A nanobody against a YkgJ family cysteine cluster protein

The starting design is a nanobody that sets all three of its CDR loops against the YkgJ family cysteine cluster protein of Chroococcus sp. FPU101. Structures and outcomes here are computed, and none has been checked by experiment. Numbering runs sequentially along each chain, without an antibody scheme.

Target: MMETWQCAKQCGACCHLDPQERPDLEDYLSHDELEQYLGMVGNDGWCVNFDQLTRQCQIYDSRPRFCCVKPDTFEQMYQISPSEFNEFAIDCCRQQITGVYGENSPEMKRYNQVIKTTR

Starting nanobody: QVQLVETGGGLVQAGGSLRLSCATSGFTSSVYRHGWYRQAPGKERELVASIGFLGRTKYADSVKGRFTISRDNAKNTISLEMNSLKPDDTAVYYCNIRYFFNKKQENWGQGTQVTVSS

Co-folded model of the target and the binder:
């Protein structure tokens, strides 16, 4: 089974912005982006634009660069090549889901099912 | 599993130099920062130097200008070059890694002793 990065519906792990769980933001965000990022962090660590009842981002189509999981964006932010994007993005999502929901969470199980492909 | 193995420690005279190396295996693509820490007897473990995925370095004030951290991705090694060593640098030195999005996922080596005699 090959694994291909995909966003799992109603996951929301990437919207848990708590800086204590994401060290060294200044290494890959510009000064202006860091200021924007910190302004989005709610009192509970979740993004203020994230609807926790529906698990949907209220500004999805106008998300900042640091919320977009795309090869070009990740190359700009993390200096990874497009050929490295798939493995890198999957690993990042698994780490985020583990930190937010737990390694054995329903969210992790759902994510692992979503990224599996059959040829 | 990720494994970290430190080498290069030993006994050295004050003013001398050592180069520590950290070999990594089981390395995942989402590691964002490698660090060197040290712990002297009776003291807390403290950061010595770290290097991020874009190469940005951070140093403790007590070692700035004397120590240099570097990363060699081709060899999967992180090095700490220590110059102008002082007795206060005596400690067990540990390397570690941290992942982008899971602060709780840290891996530590077993450490290497550095002893600086006066």
């Amino acid at each position: 089974m090959m694994e291909t990065w995909q966003c799992a519906k109603q996951c929301g792990a990437c919207c848990h912005l708590d800086p204590q769980e994401r060290p060294d933001l200044e290494d890959y965000l510009s000064h202006d982006e860091l200021e924007q990022y910190l302004g989005m962090v709610g009192n509970d660590g979740w993004c203020v634009n994230f609807d926790q009842l529906t698990r949907q981002c209220q500004i999805y189509d106008s998300r900042p660069r640091f919320c977009c999981v795309k090869p070009d964006t990740f190359e700009q932010m993390y200096q990874i090549s497009p050929s490295e994007f798939n493995e890198f993005a999957i690993d990042c999502c698994r780490q985020q889901i583990t930190g937010v929901y737990g390694e054995n969470s329903p969210e992790m199980k759902r994510y692992n099912q979503v990224i599996k492909t059959t040829r | 599993q990720v494994q970290l193995v430190e080498t290069g420690g030993g006994l050295v005279q004050a003013g001398g130099s050592l180069r520590l190396s950290c070999a990594t295996s089981g390395f995942t693509s989402s590691v964002y920062r490698h660090g060197w820490y040290r712990q002297a007897p009776g003291k807390e473990r403290e950061l010595v130097a770290s290097i991020g995925f874009l190469g940005r370095t951070k140093y403790a004030d007590s070692v700035k200008g004397r120590f240099t951290i570097s990363r060699d991705n081709a060899k999967n090694t992180i090095s700490l070059e220590m110059n102008s060593l002082k007795p206060d640098d005596t400690a067990v030195y540990y390397c570690n890694i941290r992942y982008f999005f899971n602060k709780k996922q840290e891996n530590w080596g077993q450490g290497t002793q550095v002893t600086v005699s006066s």

In CDR1, Ser30 hydrogen-bonds to target Asp91. The binder's Arg33, Arg56 and Lys58 form salt bridges with an acidic patch, target Asp24 and Asp27. Phe53 of CDR2 and Phe100 of CDR3 rest on target Tyr28 and Tyr78, with Phe100 also reaching Phe88. Further along CDR3, Phe101 lies against target Arg22, Cys92 and Gln96, and Asn102 hydrogen-bonds to target Gln95. Each trial builds on the current lead and is compared with it.

If p.Ser29Phe is introduced, the predicted verdict for binding is no change. This CDR1 serine lies against target Glu87, whereas the phenylalanine finds no stable partner. Hydrogen bonds to target Asp91 and Gln95 are reshuffled elsewhere, with no apparent net benefit, and the starting design remains the current lead.

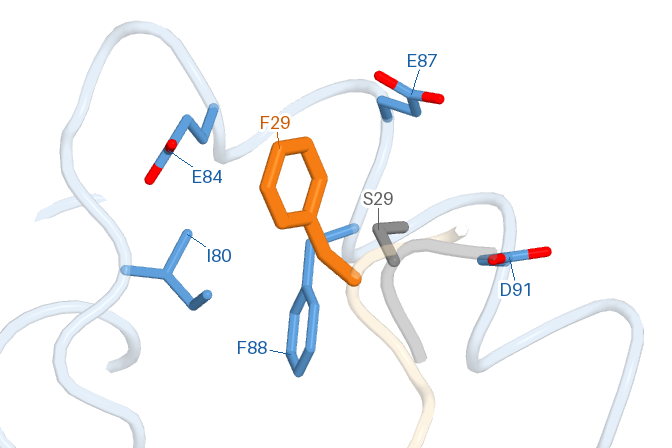
The p.Ser29Phe change near target Glu87, Phe88 and Asp91, with the old side chain gray, the new one orange and target residues blue. Only one of the repeated predictions is pictured each time, with dashes for its possible hydrogen bonds; the text follows the consensus of the predictions, so the two can differ.

With p.Phe53Ile/p.Leu54Phe/p.Phe101Tyr, the modelled association seems to deteriorate. The original side chains cover target Tyr28, Tyr78 and Gln79 from CDR2, and Arg22, Cys92 and Gln96 from CDR3. The variant cannot be placed reliably on the target, so there are no new contacts to interpret and no single change to blame. All three are dropped.

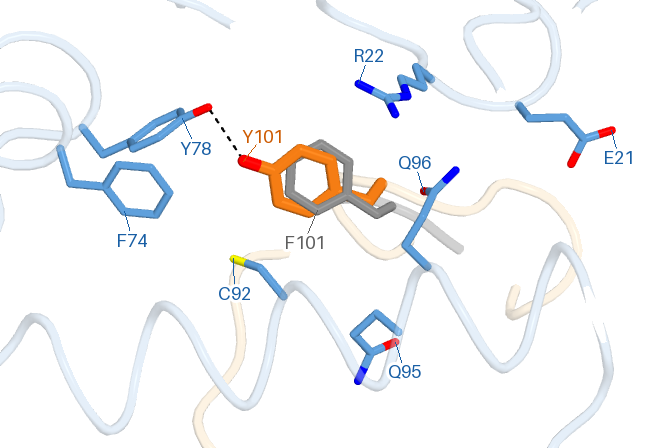
The p.Phe101Tyr change with target Arg22, Tyr78, Cys92, Gln95 and Gln96.

p.Lys103Pro is predicted to strengthen binding. The CDR3 lysine leans on target Glu21 without forming a salt bridge; proline keeps that contact and adds target Pro23, although the binder's Phe100 leaves target Tyr28. A compact ring plausibly fits this spot better than a flexible charged chain, and may also stiffen the loop. This becomes the current lead.

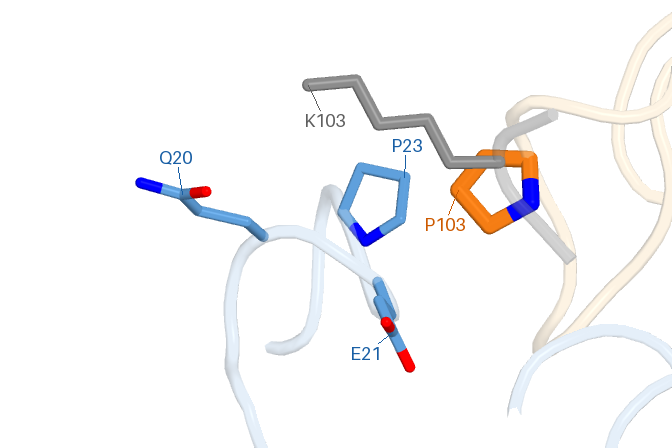
The p.Lys103Pro change beside target Gln20, Glu21 and Pro23.

The p.Ser29Ile change is neutral for predicted binding. In the current lead, the serine hydrogen-bonds to target Asp91 and the backbone of Glu87. Isoleucine gives up those bonds and nestles against target Glu84, Glu87 and Phe88. The trade of polar contact for packing looks even, and serine stays.

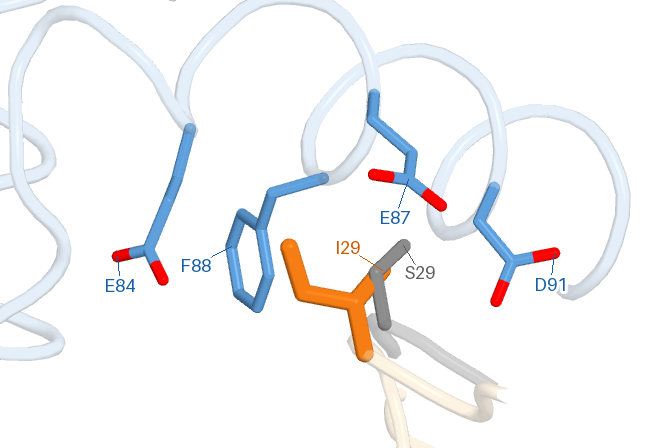
The p.Ser29Ile change among target Glu84, Glu87, Phe88 and Asp91.

Bottom line on p.Asn102Gln: poorer predicted binding. The CDR3 asparagine hydrogen-bonds to the side chain of target Gln95, while glutamine, one methylene longer, bonds to its backbone instead. The extra reach may sit awkwardly against the target helix, but the contacts are too similar to explain the loss firmly. Asparagine is kept.

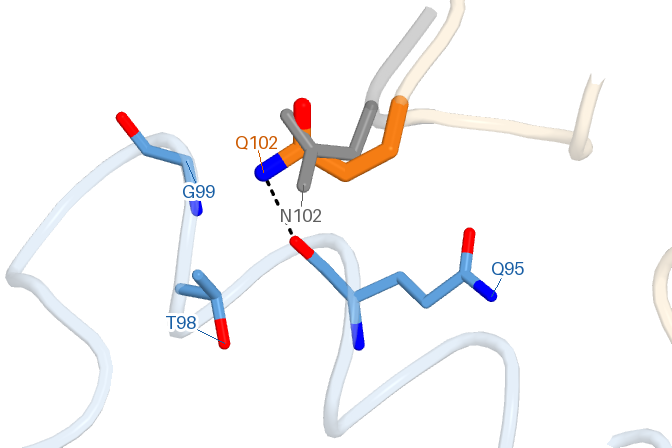
The p.Asn102Gln change with target Gln95, Thr98 and Gly99.

If p.Ser30Thr/p.Phe53Arg/p.Asn102Ser is introduced, the computed verdict is impairment. Binder position 30 moves from target Asp91 and Cys92 to Phe88 and Asp91, and gains a hydrogen bond to Gln95. Ser102 still touches target Gln95 but loses the asparagine's bond. Arg53 replaces ring packing on target Tyr78 with a bond to its backbone and contact with Ile80. Putting a charge on this hydrophobic surface could be costly, though the changes cannot be separated. None is retained.

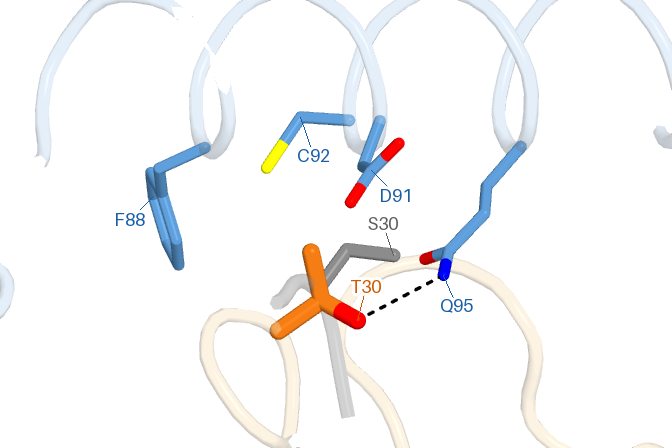
The p.Ser30Thr change against target Phe88, Asp91, Cys92 and Gln95.

With p.Ser29Pro, the predicted association seems to hold. Proline cannot make the serine's hydrogen bonds to target Glu87 and Asp91, but it rests on both residues and on Phe88. Since phenylalanine and isoleucine are also tolerated, this CDR1 position appears undemanding. The current lead stands.

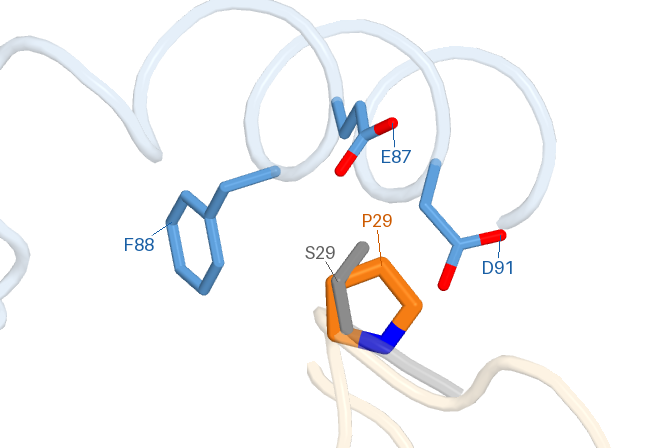
The p.Ser29Pro change next to target Glu87, Phe88 and Asp91.

p.Phe100Met strengthens modelled binding and is carried forward. The CDR3 phenylalanine sits on target Tyr78, Phe88 and Cys92; methionine lies against target Leu25 and Tyr28 instead. Meanwhile the binder's Val31 settles onto target Tyr28, Tyr78 and Phe88. A slimmer, flexible hydrophobic chain probably lets two loops share this aromatic surface. The gain comes even though Tyr32 loses its packing on target Asp24 and Asn102 its hydrogen bond to target Gln95.

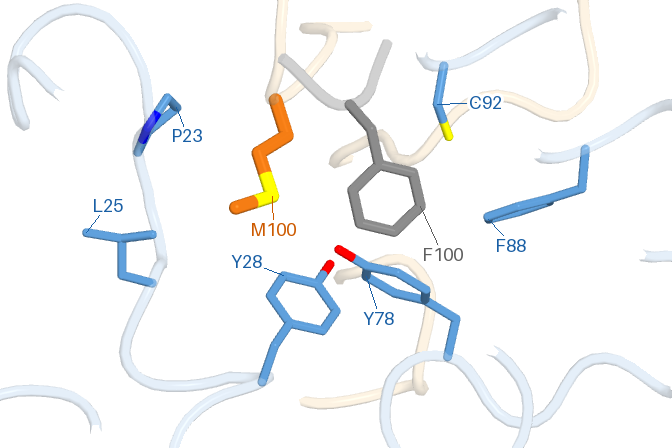
The p.Phe100Met change with target Leu25, Tyr28, Tyr78, Phe88 and Cys92.

The p.Leu54Ile change hurts predicted binding. Leucine in CDR2 spans target Tyr28, Tyr78 and Gln79, whereas isoleucine, branched closer to the backbone, reaches only Asp27. The binder's Arg33 also loses its salt bridge to target Asp27, while Arg56 gains one to target Asp24. In this setting the lost packing on the tyrosines is a likely cost, and the current lead keeps leucine.

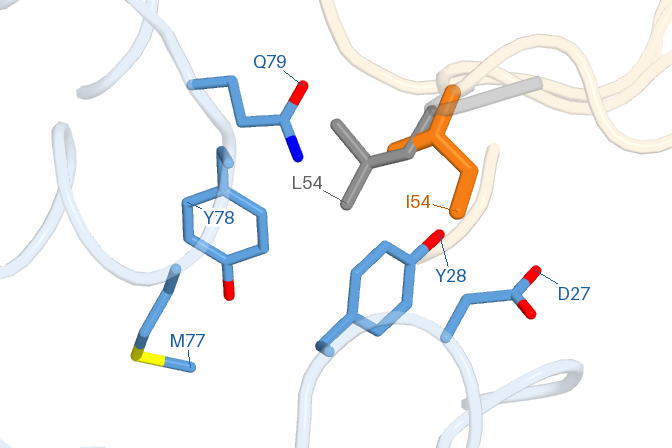
The p.Leu54Ile change near target Asp27, Tyr28, Tyr78 and Gln79.

Bottom line on p.Ser30Leu/p.Val31Ser/p.Leu54Ile: improved predicted binding. Binder Ser30 only grazes the target, while Leu30 packs against target Phe88. Ser31 gives up the valine's contacts with the target tyrosines, stays on Phe88, and hydrogen-bonds to Asp91 and Gln95. Ile54 now touches target Tyr78 and Gln79 as well as Asp27.

Because p.Leu54Ile is unfavorable alone, its effect either depends on the CDR1 changes or is outweighed by them. That pair plausibly matches the target helix well, offering a hydrocarbon to its ring and a hydroxyl to its polar groups, but neither is tested separately. All three enter the current lead.

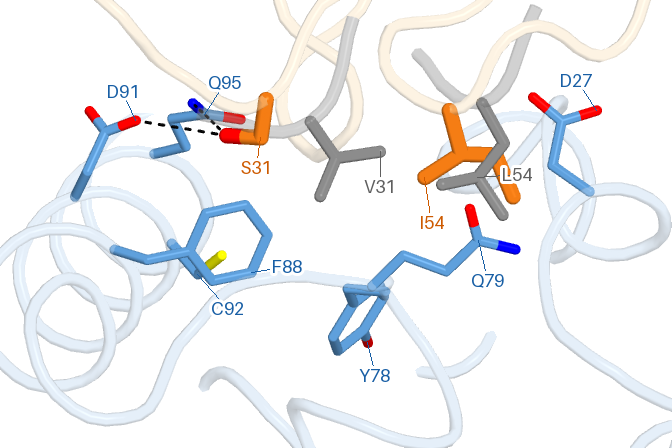
The p.Val31Ser/p.Leu54Ile changes with target Asp27, Tyr78, Gln79, Phe88, Asp91 and Gln95.

If p.Ser29Gln/p.Tyr99Asn/p.Phe101Ile is introduced, the predicted verdict is severe impairment. Binder Phe101 by now bridges target Arg22, Tyr28 and Tyr78 to the helix bearing Cys92, Gln95 and Gln96; isoleucine keeps only the helix contacts. Gln29 and Asn99 both touch target Gln95, but the hydrogen bonds to it from binder positions 29, 31, 100 and 101 disappear, as does the bond from position 29 to target Asp91. Losing the broad ring is a reasonable suspect, though it is not isolated here. The set is discarded.

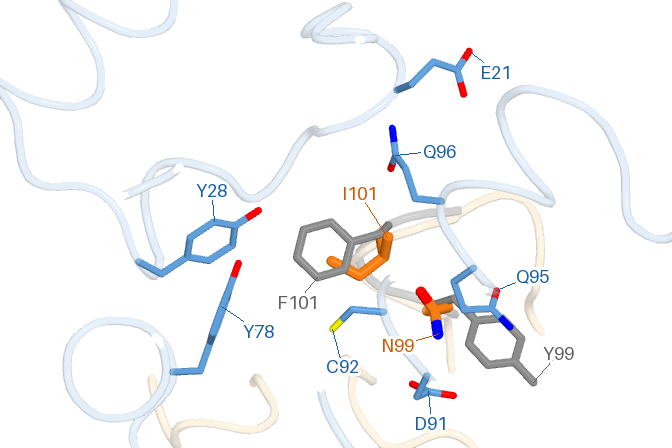
The p.Tyr99Asn/p.Phe101Ile changes with target Tyr28, Tyr78, Cys92, Gln95 and Gln96.

With p.Thr28Ile, the modelled association seems to deteriorate sharply. Neither side chain at this CDR1 position has a lasting target contact, so direct packing does not explain it. Nearby, Leu30 gains target Ile80 and Glu84, Ser29 and Ser31 each lose a hydrogen bond to target Gln95, and Phe53 trades target Phe88 for Tyr28. Threonine may help hold the loop's shape, and it stays.

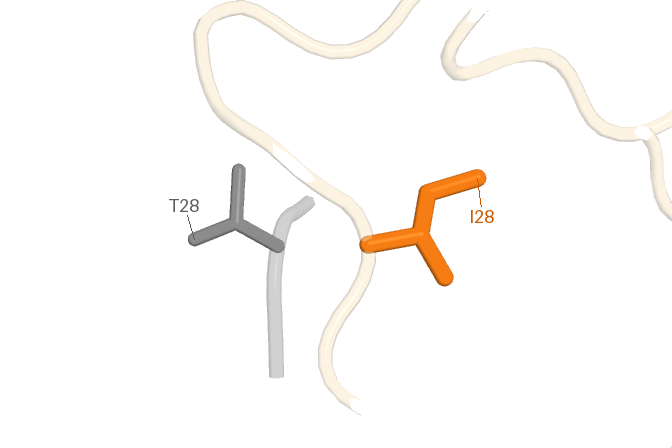
The p.Thr28Ile change, with no target residue close enough to be drawn.

p.Arg56His leaves predicted binding unchanged. In the current lead, this CDR2 arginine rests on target Asp27 without a salt bridge. Histidine keeps the contact and adds a hydrogen bond to that residue's backbone. A full positive charge seems unnecessary here, but the change offers no advantage and is not adopted.

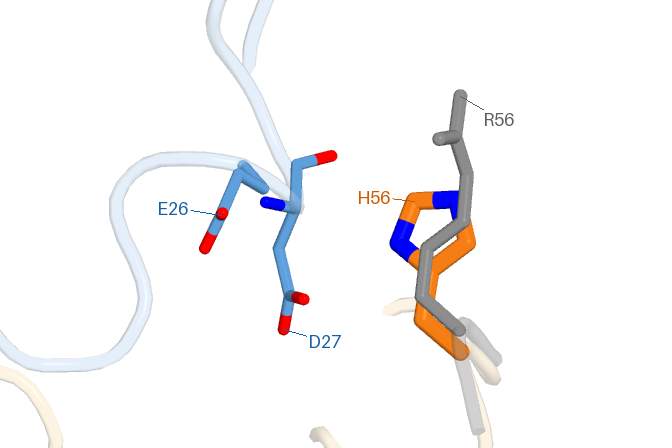
The p.Arg56His change beside target Glu26 and Asp27.

The p.Phe53Leu change is neutral for computed binding. Leucine covers target Tyr78 and Phe88 just as the CDR2 phenylalanine does, although neighboring Ile54 slips off target Asp27. Hydrophobic bulk of suitable shape appears sufficient, with no need for a ring. The current lead keeps phenylalanine.

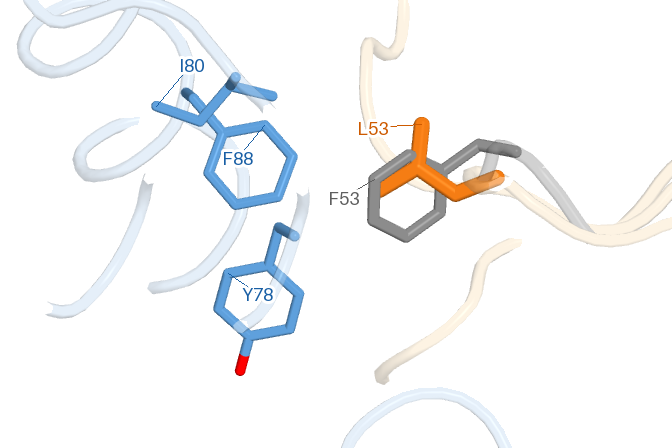
The p.Phe53Leu change against target Tyr78, Ile80 and Phe88.

Bottom line on p.Gly52Ser: predicted binding unaffected. The CDR2 glycine scarcely reaches target Asp27, and serine supplies a hydrogen bond to it. Such a bond may do little more than replace one the aspartate makes with water. Glycine remains.

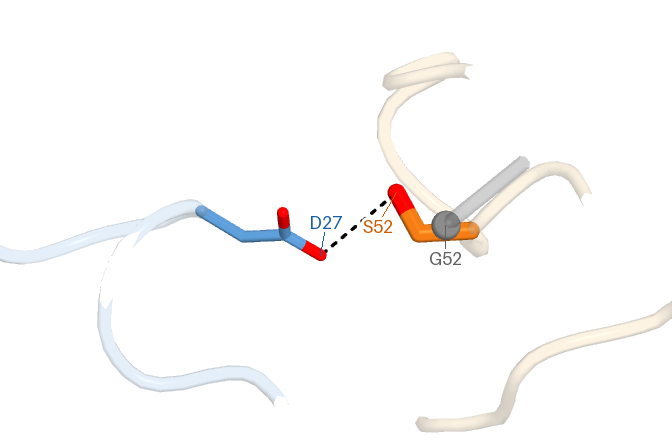
The p.Gly52Ser change next to target Asp27.

If p.Arg98Gln is introduced, the modelled verdict is no change. The CDR3 arginine forms a salt bridge with target Asp24, while glutamine has no consistent contact. Binder Arg33 also loses its bridge to target Asp27, but Lys58 gains one to target Glu26, and Arg56 bonds to that glutamate's backbone. The acidic patch seems to accept alternative pairings. Arginine is retained.

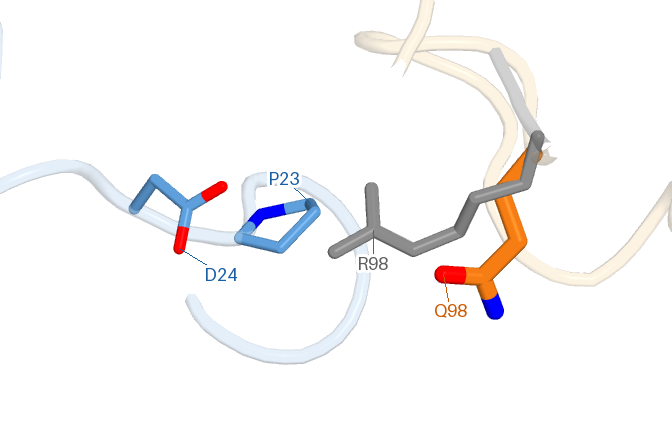
The p.Arg98Gln change near target Pro23 and Asp24.

With p.Tyr99Ser, the predicted association seems to hold. The CDR3 tyrosine lies against target Gln95, which serine only brushes. Binder Ser29 loses its hydrogen bonds to target Asp91 and Gln95, and Ser31 its bond to Asp91, while Leu30 gains contact with that aspartate. Neither the ring nor those particular bonds look essential. The change is not kept.

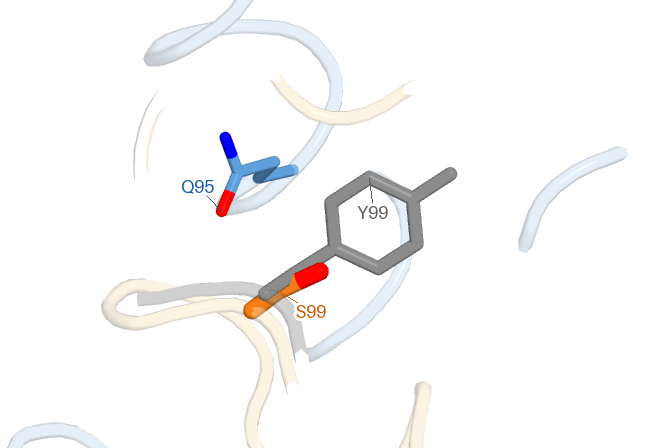
The p.Tyr99Ser change beside target Gln95.

The best design overall carries p.Ser30Leu/p.Val31Ser/p.Leu54Ile/p.Phe100Met/p.Lys103Pro. Its interface is modelled with confidence, and it is predicted to bind far better than the start.

Final nanobody: QVQLVETGGGLVQAGGSLRLSCATSGFTSLSYRHGWYRQAPGKERELVASIGFIGRTKYADSVKGRFTISRDNAKNTISLEMNSLKPDDTAVYYCNIRYMFNPKQENWGQGTQVTVSS

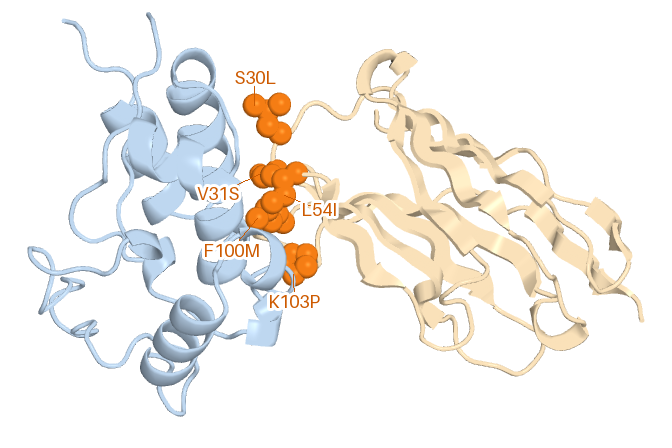
The whole final complex, with the target pale blue, the binder pale orange and the side chains that differ from the start as orange spheres.

Against this target, the predictions favor hydrophobic cover over its Tyr28, Tyr78 and Phe88. On the binder, that means flexible methionine at 100, phenylalanine or leucine at 53, and the broad ring of Phe101, although 101 is only ever changed alongside other positions. Leu30, Ser31 and Ile54 are favored as a set, with the serine and the CDR3 backbone hydrogen-bonding to target Gln95. Proline at binder position 103 suits target Glu21 and Pro23. Basic residues such as the binder's Arg33 complement target Asp24 and Asp27, but the exact pairings seem negotiable, and binder positions 29, 52, 56, 98 and 99 tolerate the single changes tried.

The predictions argue against lengthening the binder's Asn102 to glutamine, introducing Ile54 without its CDR1 companions, and replacing Thr28 with isoleucine, even though that threonine has no steady hold on the target. They also suggest caution with combinations that alter Phe101 or put a charge at binder position 53. Both of the steepest predicted losses come with broken hydrogen bonds from CDR1 to target Gln95, including the backbone bond from Ser31, so that arrangement looks worth preserving.